# Mutating a nanobody against an FBA_2 domain-containing protein

The target is an FBA_2 domain-containing protein from Caenorhabditis tropicalis.

Target sequence: MEKVTIYASTLDRHEIDYDFIKNFKVLVIEGVTELTIPIIQNLQNQIVHFQLYLNDFLQNPDFIVLIKNWVAKSKPIGSCFTFLCFEDESGLITILNRVRDQIEGAVAGDKCVNIPMSNSTVLKVSYEECTEIKSLIKMTVVPL

Starting nanobody, numbered sequentially along its chain: EVQLVESGGGLVQAGGSLRLSCVASGIDVKLSLLAWYRQPPGNERDWVATIFKKKERYADSVKGRFTVSRDNAKNTLYLQMNSLEPEDTATYYCWDYFTDIWGQGTLVTVSS

Modelled complex:
Amino acid sequence: MEKVTIYASTLDRHEIDYDFIKNFKVLVIEGVTELTIPIIQNLQNQIVHFQLYLNDFLQNPDFIVLIKNWVAKSKPIGSCFTFLCFEDESGLITILNRVRDQIEGAVAGDKCVNIPMSNSTVLKVSYEECTEIKSLIKMTVVPL
Amino acid sequence: EVQLVESGGGLVQAGGSLRLSCVASGIDVKLSLLAWYRQPPGNERDWVATIFKKKERYADSVKGRFTVSRDNAKNTLYLQMNSLEPEDTATYYCWDYFTDIWGQGTLVTVSS
């Protein structure tokens, strides 16, 4: 029960066996551009890597809702979602600035925004340029 | 069957211009993440430019000189290359991310 990879070409919410995939610590979702926003918000795995381009989701208010839900649910240390996108550094900074501006208590850091959670944990939203066509936005719960 | 066919390469003097074409079949360029790469003689393949939806990115070495575009009606990807330098000499390839299909390449030679 460590890792499962699924391919998202035309995923329908009804085609996903959530009871099966939730048993895996790490979920990797590969595919093309047709993953729907409600699917992202229903995933319960500790670690999810979205290996499809999610530019529209990252600029949608629903990304901010996802962040607020993680804080409200006090997601545990080690929770991590990574989002693949096609952005240069200016675009990545724009995404993080929206998080900083729309999440109360958010504090800017080096290539990241830190959001205090209850207790001694922080939700860190960061970016990374990986290749000429691949950049990441990463949500990670870490200790203070 | 997905195919990408490049054309438009040739010999050009430094400072000149060329436009490369990549005609696609079996995919819809409007919906694709498409890129140009180049391989200089005896060297590794280098990224040149990418177009996806309404966004374009360029390698630092070509910014301001090269423009990637597409014509959805002709299902064709373009690379407009201006102010060419001898260092731009390479075989140029188009590539579709989603299918991982490459064209066979078109040679561009820039002379001094």
């Amino acid at each position: 029960m460590e890792k499962v990879t699924i391919y998202a070409s035309t995923l329908d919410r009804h085609e996903i066996d959530y009871d099966f995939i939730k048993n895996f610590k790490v979920l990797v979702i590969e595919g093309v551009t047709e993953l729907t926003i409600p699917i992202i918000q229903n995933l319960q795995n500790q670690i999810v890597h979205f290996q499809l381009y999610l530019n529209d989701f990252l600029q949608n208010p629903d990304f901010i809702v996802l962040i607020k839900n993680w804080v409200a649910k006090s997601k545990p240390i080690g929770s991590c979602f990574t989002f693949l996108c096609f952005e240069d550094e200016s675009g990545l900074i724009t995404i993080l600035n929206r998080v900083r501006d729309q999440i109360e208590g958010a504090v800017a850091g080096d290539k990241c925004v830190n959001i205090p959670m209850s207790n001694s944990t922080v939700l860190k939203v960061s970016y990374e340029e990986c290749t000429e066509i691949k950049s990441l936005i990463k949500m990670t719960v870490v200790p203070l | 069957e997905v195919q990408l066919v490049e054309s438009g390469g040739g010999l050009v003097q430094a400072g000149g211009s060329l436009r490369l074409s990549c005609v696609a079949s079996g995919i819809d360029v409007k919906l694709s993440l498409l890129a140009w790469y180049r391989q200089p003689p005896g060297n590794e393949r280098d990224w040149v430019a990418t177009i996806f939806k309404k966004k374009e990115r360029y390698a630092d070495s070509v910014k301001g000189r090269f423009t990637v575009s597409r014509d959805n009606a002709k299902n064709t990807l373009y690379l407009q290359m201006n102010s060419l330098e001898p260092e731009d000499t390479a075989t140029y390839y188009c590539w579709d991310y989603f299918t991982d299909i490459w064209g066979q390449g078109t040679l561009v030679t820039v002379s001094s």

All structures and mutation effects described here come from computer prediction, not from measurement.

Design 1. What does p.Arg57Val + p.Tyr97Leu do to the starting nanobody?
Prediction: Binding becomes far less likely, and the model cannot place the variant reliably. In the starting design, Arg57 of CDR2 lies against target Phe86, Glu87 and Asp88, forms a salt bridge with Glu129 and hydrogen-bonds to the backbone of Glu132. Tyr97 of CDR3 rests on target Tyr53, Ile133 and Lys134. Both replacements are shorter and nonpolar, and valine cannot reproduce arginine's polar bonds, though either mutation could be responsible.

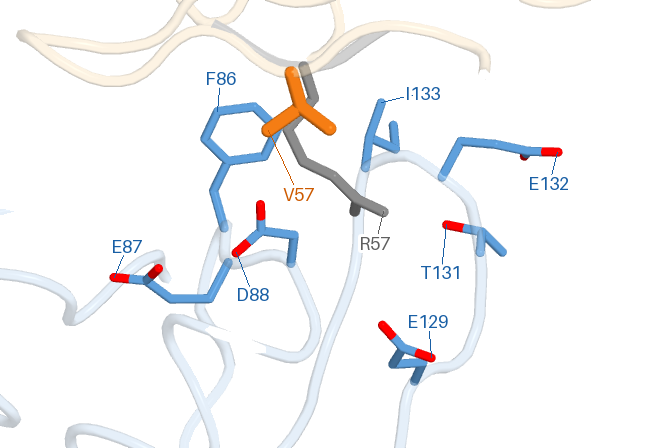
The site of p.Arg57Val, with the old side chain in gray, the new one in orange and target residues, including Phe86, Glu129 and Glu132, in blue. Each close-up shows one of several predicted models, with close polar atoms joined by dashes; some don't hold up in repeat predictions, and the text doesn't count them.

Design 2. How does the starting nanobody respond to p.Leu33Glu + p.Lys55Arg?
Prediction: The pair is expected to be severely damaging, leaving no dependable complex. Leu33 of CDR1 originally touches target Tyr53, while Lys55 of CDR2 lies along target Phe86 and pairs with Glu87. Glutamate may be costly to bury beside an aromatic ring. Arginine keeps lysine's charge, but its broader tip may fit differently.

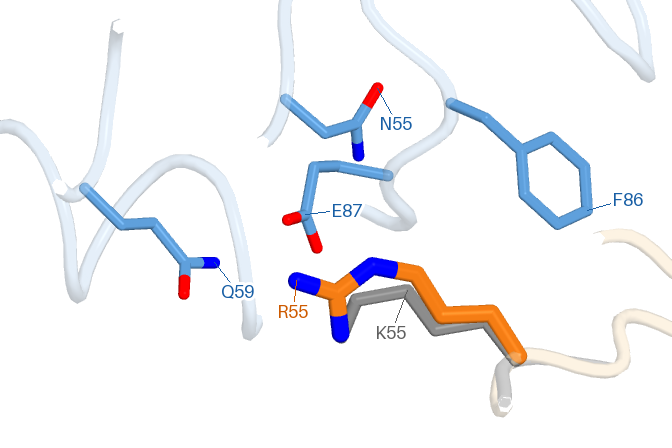
The p.Lys55Arg variant laid onto the earlier design's pose, near target Phe86 and Glu87.

Design 3. What follows from p.Tyr97Asn + p.Phe98Leu in CDR3?
Prediction: This design is more likely to bind, by the model, and becomes the best design so far. Binder Asn97 only grazes target Tyr53 and Ile133, giving up tyrosine's packing, while binder Leu98 keeps the hydrophobic contact with target Val32. Elsewhere, binder Leu33 gains target Phe86. Smaller CDR3 side chains may let the nanobody settle differently, but their own contacts do not explain the gain.

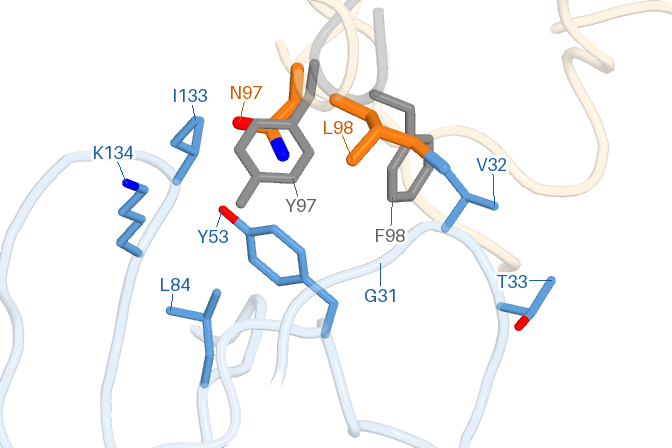
The p.Tyr97Asn + p.Phe98Leu mutations beside target Val32, Tyr53, Ile133 and Lys134.

Design 4. With those mutations carried forward, what is the effect of p.Phe52Leu + p.Lys53Arg in CDR2?
Prediction: The model makes this variant less likely to bind than design 3. Binder Leu52 still meets target Tyr53 and Phe86 but lacks phenylalanine's contact with Asn55. The salt bridge from binder Lys53 to target Asp56 disappears, as arginine merely brushes Glu34 and Asp56. Binder Leu33 and Lys55 also lose packing against target Phe86 and Glu87, respectively. Keeping a charge does not guarantee keeping its salt bridge.

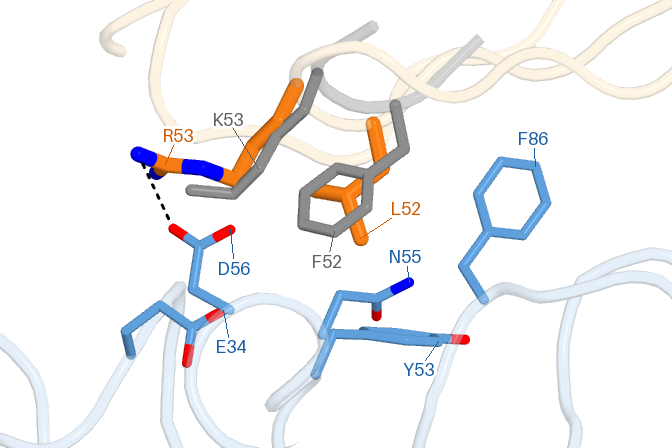
The p.Phe52Leu + p.Lys53Arg mutations among target Glu34, Tyr53, Asn55, Asp56 and Phe86.

Design 5. How does design 3 fare with p.Leu33Ile + p.Leu98Ile?
Prediction: These swaps are predicted to be damaging. Binder Leu33 reaches target Tyr53, Phe86 and Ile133, whereas isoleucine reaches only Tyr53. Binder position 98 stays on target Val32, and binder Arg57 adds packing against target Glu132. Isoleucine branches closer to the backbone, a shape that may suit position 33 less well despite similar hydrophobicity.

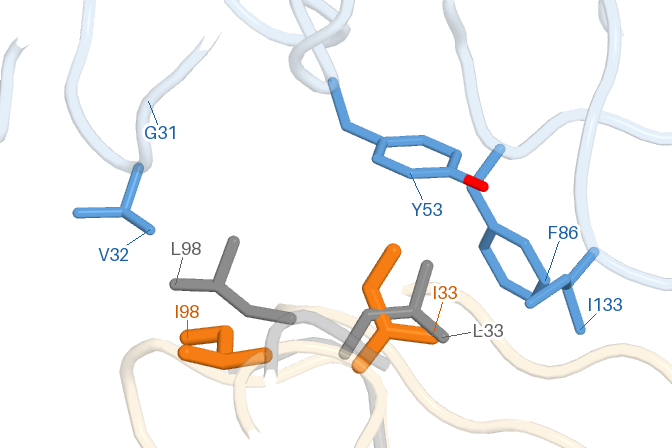
The p.Leu33Ile + p.Leu98Ile mutations with target Val32, Tyr53, Phe86 and Ile133.

Design 6. What if design 3 takes two aromatic residues, through p.Leu33Phe + p.Arg57Tyr?
Prediction: It becomes much less likely to bind, and no trustworthy arrangement emerges from the model. A phenyl ring may crowd the space that binder Leu33 fills among target Tyr53, Phe86 and Ile133. Tyrosine removes the positive charge of binder Arg57 beside target Asp88 and may not preserve its hydrogen bond to the target's Glu132 backbone.

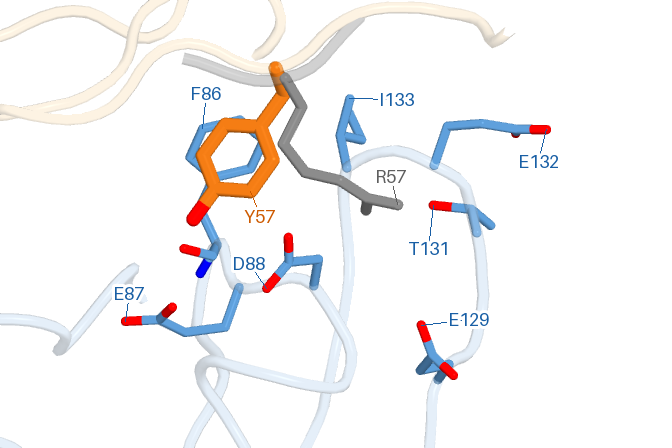
The p.Arg57Tyr variant superimposed on the earlier design's pose, near target Phe86, Asp88 and Glu132.

Design 7. What comes of p.Phe52Tyr + p.Glu56Asp in CDR2?
Prediction: The pair is predicted to be tolerated, about level with design 3, which remains the best design so far. Binder Tyr52 keeps a ring against target Tyr53 and Phe86, although the Asn55 contact goes. Binder residue 56 only skims target Phe86 with either acidic side chain, so the main packing changes little.

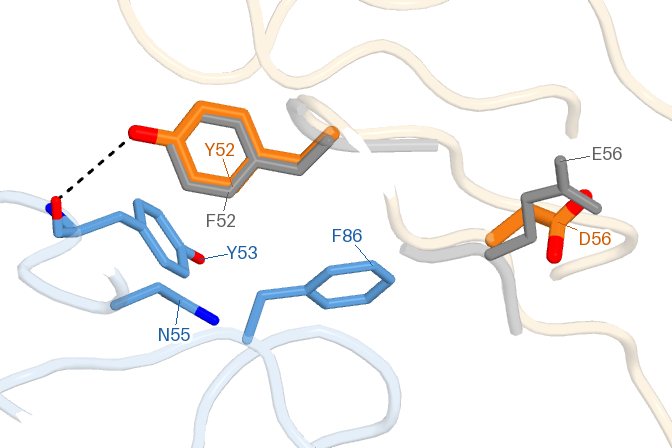
The p.Phe52Tyr + p.Glu56Asp mutations next to target Tyr53, Asn55 and Phe86.

Design 8. How does p.Leu33Tyr + p.Arg57Thr compare with design 3?
Prediction: Heavy damage is expected, and the modelled placement is too uncertain to give new contacts. Tyrosine brings bulk and a hydroxyl to where binder Leu33 meets target Tyr53, Phe86 and Ile133. Threonine is uncharged and probably too short to replace binder Arg57 against target Asp88 and the Glu132 backbone.

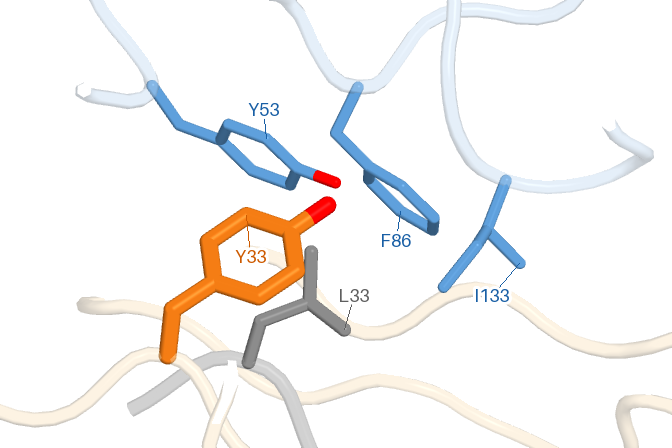
The site of p.Leu33Tyr, with target Tyr53, Phe86 and Ile133.

Design 9. What happens when design 3 receives p.Lys55Met + p.Leu98Ile?
Prediction: By the model, binding is far less likely, with no reliable docking. Methionine resembles the long stem of binder Lys55 but cannot form its salt bridge with target Glu87. Binder Ile98 retains the contact with target Val32 in design 5, which makes the lost charge the likelier cause, although it is not tested alone.

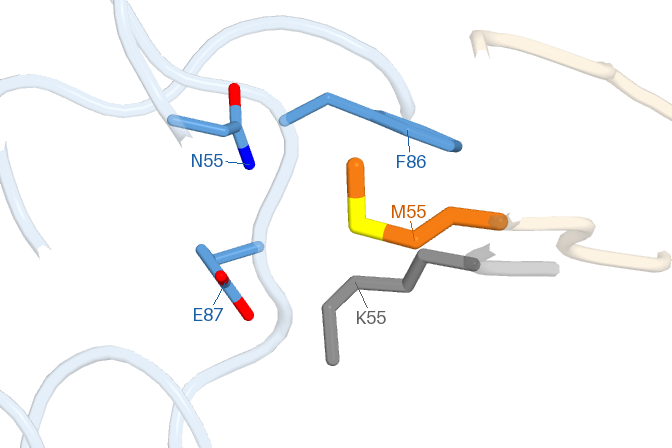
The site of p.Lys55Met, with target Asn55, Phe86 and Glu87.

Design 10. Where does p.Lys53Gln + p.Arg57Tyr leave the nanobody?
Prediction: The combination is predicted to be highly damaging relative to design 3, and the bound arrangement is uncertain. Binder Lys53 can no longer form its salt bridge with target Asp56 once it becomes glutamine, and the charge of binder Arg57 beside target Asp88 is also removed. CDR2 probably becomes a poorer match for this acidic surface.

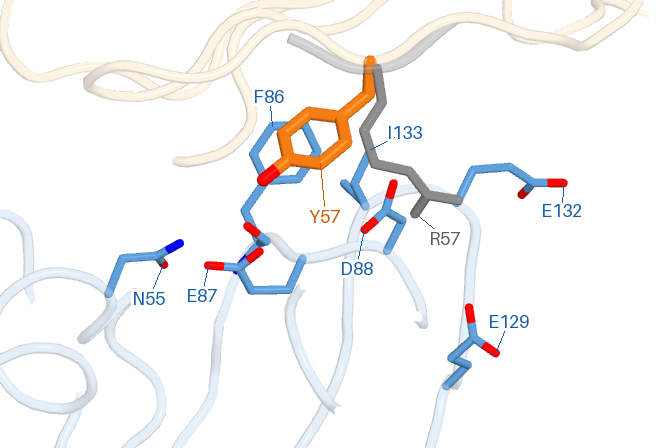
The p.Arg57Tyr variant overlaid on the earlier design's pose, beside target Phe86, Glu87, Asp88 and Glu132.

Design 11. What does the model make of p.Leu33Phe + p.Glu56Arg?
Prediction: This variant is much less likely to bind than design 3 and cannot be positioned with confidence. Binder Glu56 has only a glancing contact with target Phe86, whereas binder Leu33 sits among target Tyr53, Phe86 and Ile133. Crowding at position 33 would fit designs 6 and 8 too, but the charge reversal may contribute.

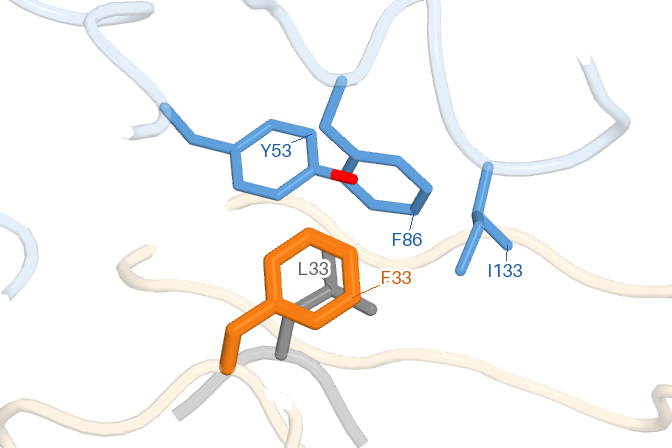
The site of p.Leu33Phe, with target Tyr53, Phe86 and Ile133.

Design 12. How does p.Phe52Lys + p.Asn97Leu affect design 3?
Prediction: The computed effect is strongly damaging, with no credible complex. Lysine puts a charge where the ring of binder Phe52 lies against target Tyr53, Asn55 and Phe86. Leucine replaces binder Asn97, a polar residue in light contact with target Tyr53 and Ile133. Leucine at 97 also appears in design 1, so neither mutation can be cleared.

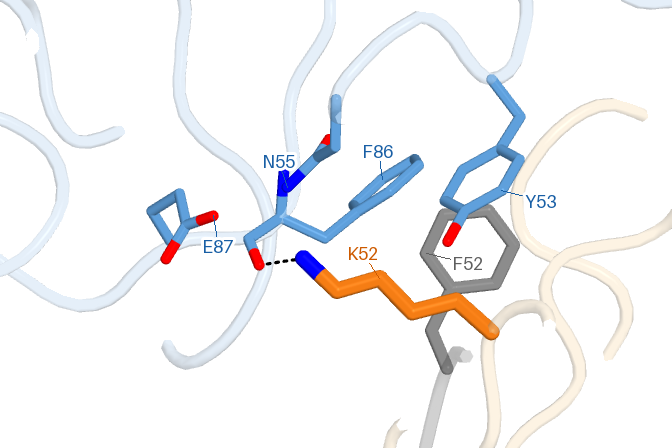
The site of p.Phe52Lys, with target Tyr53, Asn55, Phe86 and Glu87.

Design 13. What results from p.Thr50Ala + p.Leu98Tyr?
Prediction: The pair is predicted to be advantageous, replacing design 3 as the best design so far. Where binder Leu98 meets only target Val32, tyrosine spreads across target Tyr7, Gly31 and Val32 and hydrogen-bonds to Tyr7. In CDR2, Ala50 keeps target Phe86 but loses threonine's contact with Ile133. Binder Leu33 also leaves target Ile133, while framework Trp47 gains it and binder Arg57 gains target Glu87. Tyrosine's wider reach plausibly helps, though the smaller residue at 50 may share the credit.

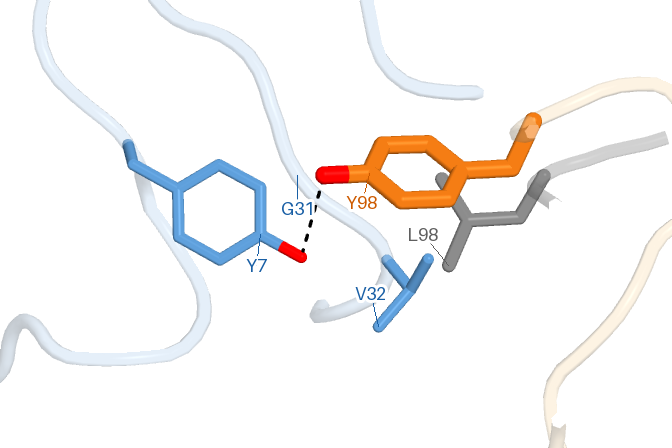
The site of p.Leu98Tyr, with target Tyr7, Gly31 and Val32.

Design 14. Starting from design 13, what does p.Ala50Thr + p.Tyr98Phe do?
Prediction: Binding becomes less likely in the model, so design 13 is kept. Binder Thr50 regains target Ile133, but binder Arg57 loses target Glu87. Binder Phe98 rests on target Val32 and Tyr53, without the Tyr7 hydrogen bond or the packing on Tyr7 and Gly31. The hydroxyl may hold the ring on that patch, although position 50 again changes alongside it.

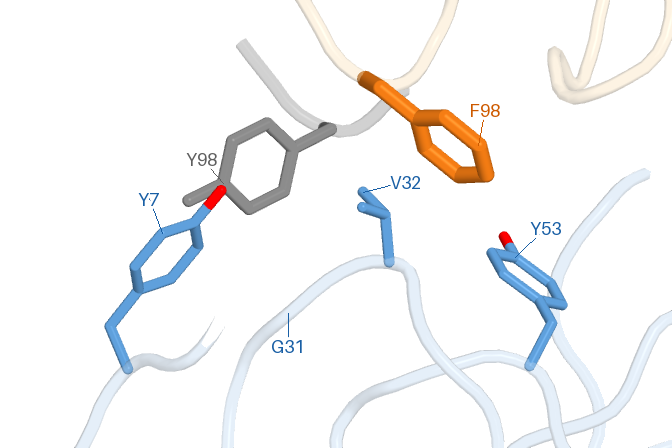
The site of p.Tyr98Phe, with target Tyr7, Gly31, Val32 and Tyr53.

Design 15. How does design 13 respond to p.Phe52Leu + p.Asn97Asp?
Prediction: The model finds the pair advantageous, and both mutations are kept. Binder Asn97 hardly reaches target Tyr53 and Ile133, but aspartate packs against and hydrogen-bonds to Tyr53 and forms a salt bridge with target Lys134. Binder Leu52 preserves phenylalanine's contacts with target Tyr53 and Phe86. The new polar bonds are the likeliest explanation, though neither mutation is tested alone.

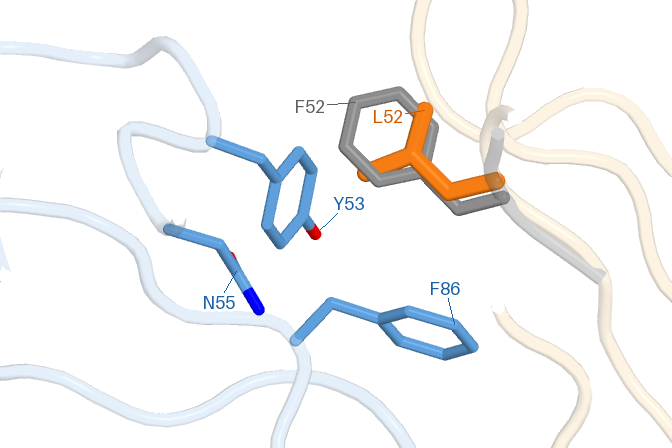
The site of p.Phe52Leu, with target Tyr53, Asn55 and Phe86.

Design 15 is the best overall, differing from the start by p.Thr50Ala + p.Phe52Leu + p.Tyr97Asp + p.Phe98Tyr. It is predicted to be far more likely to bind than the starting nanobody, and its interface is modelled with confidence.

Final sequence: EVQLVESGGGLVQAGGSLRLSCVASGIDVKLSLLAWYRQPPGNERDWVAAILKKKERYADSVKGRFTVSRDNAKNTLYLQMNSLEPEDTATYYCWDDYTDIWGQGTLVTVSS

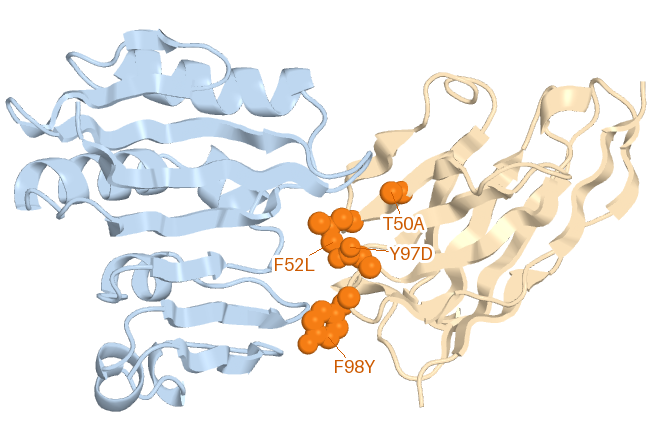
The whole final complex, with the target in pale blue, the binder in pale orange and side chains that differ from the start as orange spheres.

What does this target want from a binder? The predictions favor compact hydrophobic side chains against target Tyr53, Phe86 and Ile133, supplied by binder Leu33, Ala50 and Leu52, with an aromatic ring also acceptable at 52. Binder Trp47 and Trp95, never mutated, add packing on target Ile133.

Around this core they favor complementary charges: binder Lys53 with target Glu34 and Asp56, binder Lys55 with target Glu87, and binder Arg57 beside target Glu87, Asp88 and the Glu132 backbone. In CDR3 they favor Asp97 facing target Tyr53 and Lys134, and a tyrosine at 98 covering target Tyr7, Gly31 and Val32.

The predictions argue against replacing binder Leu33, Lys53, Lys55 or Arg57, and against lysine at 52 or leucine at 97. Each caution rests on paired mutations, so the blame on any single one remains an inference.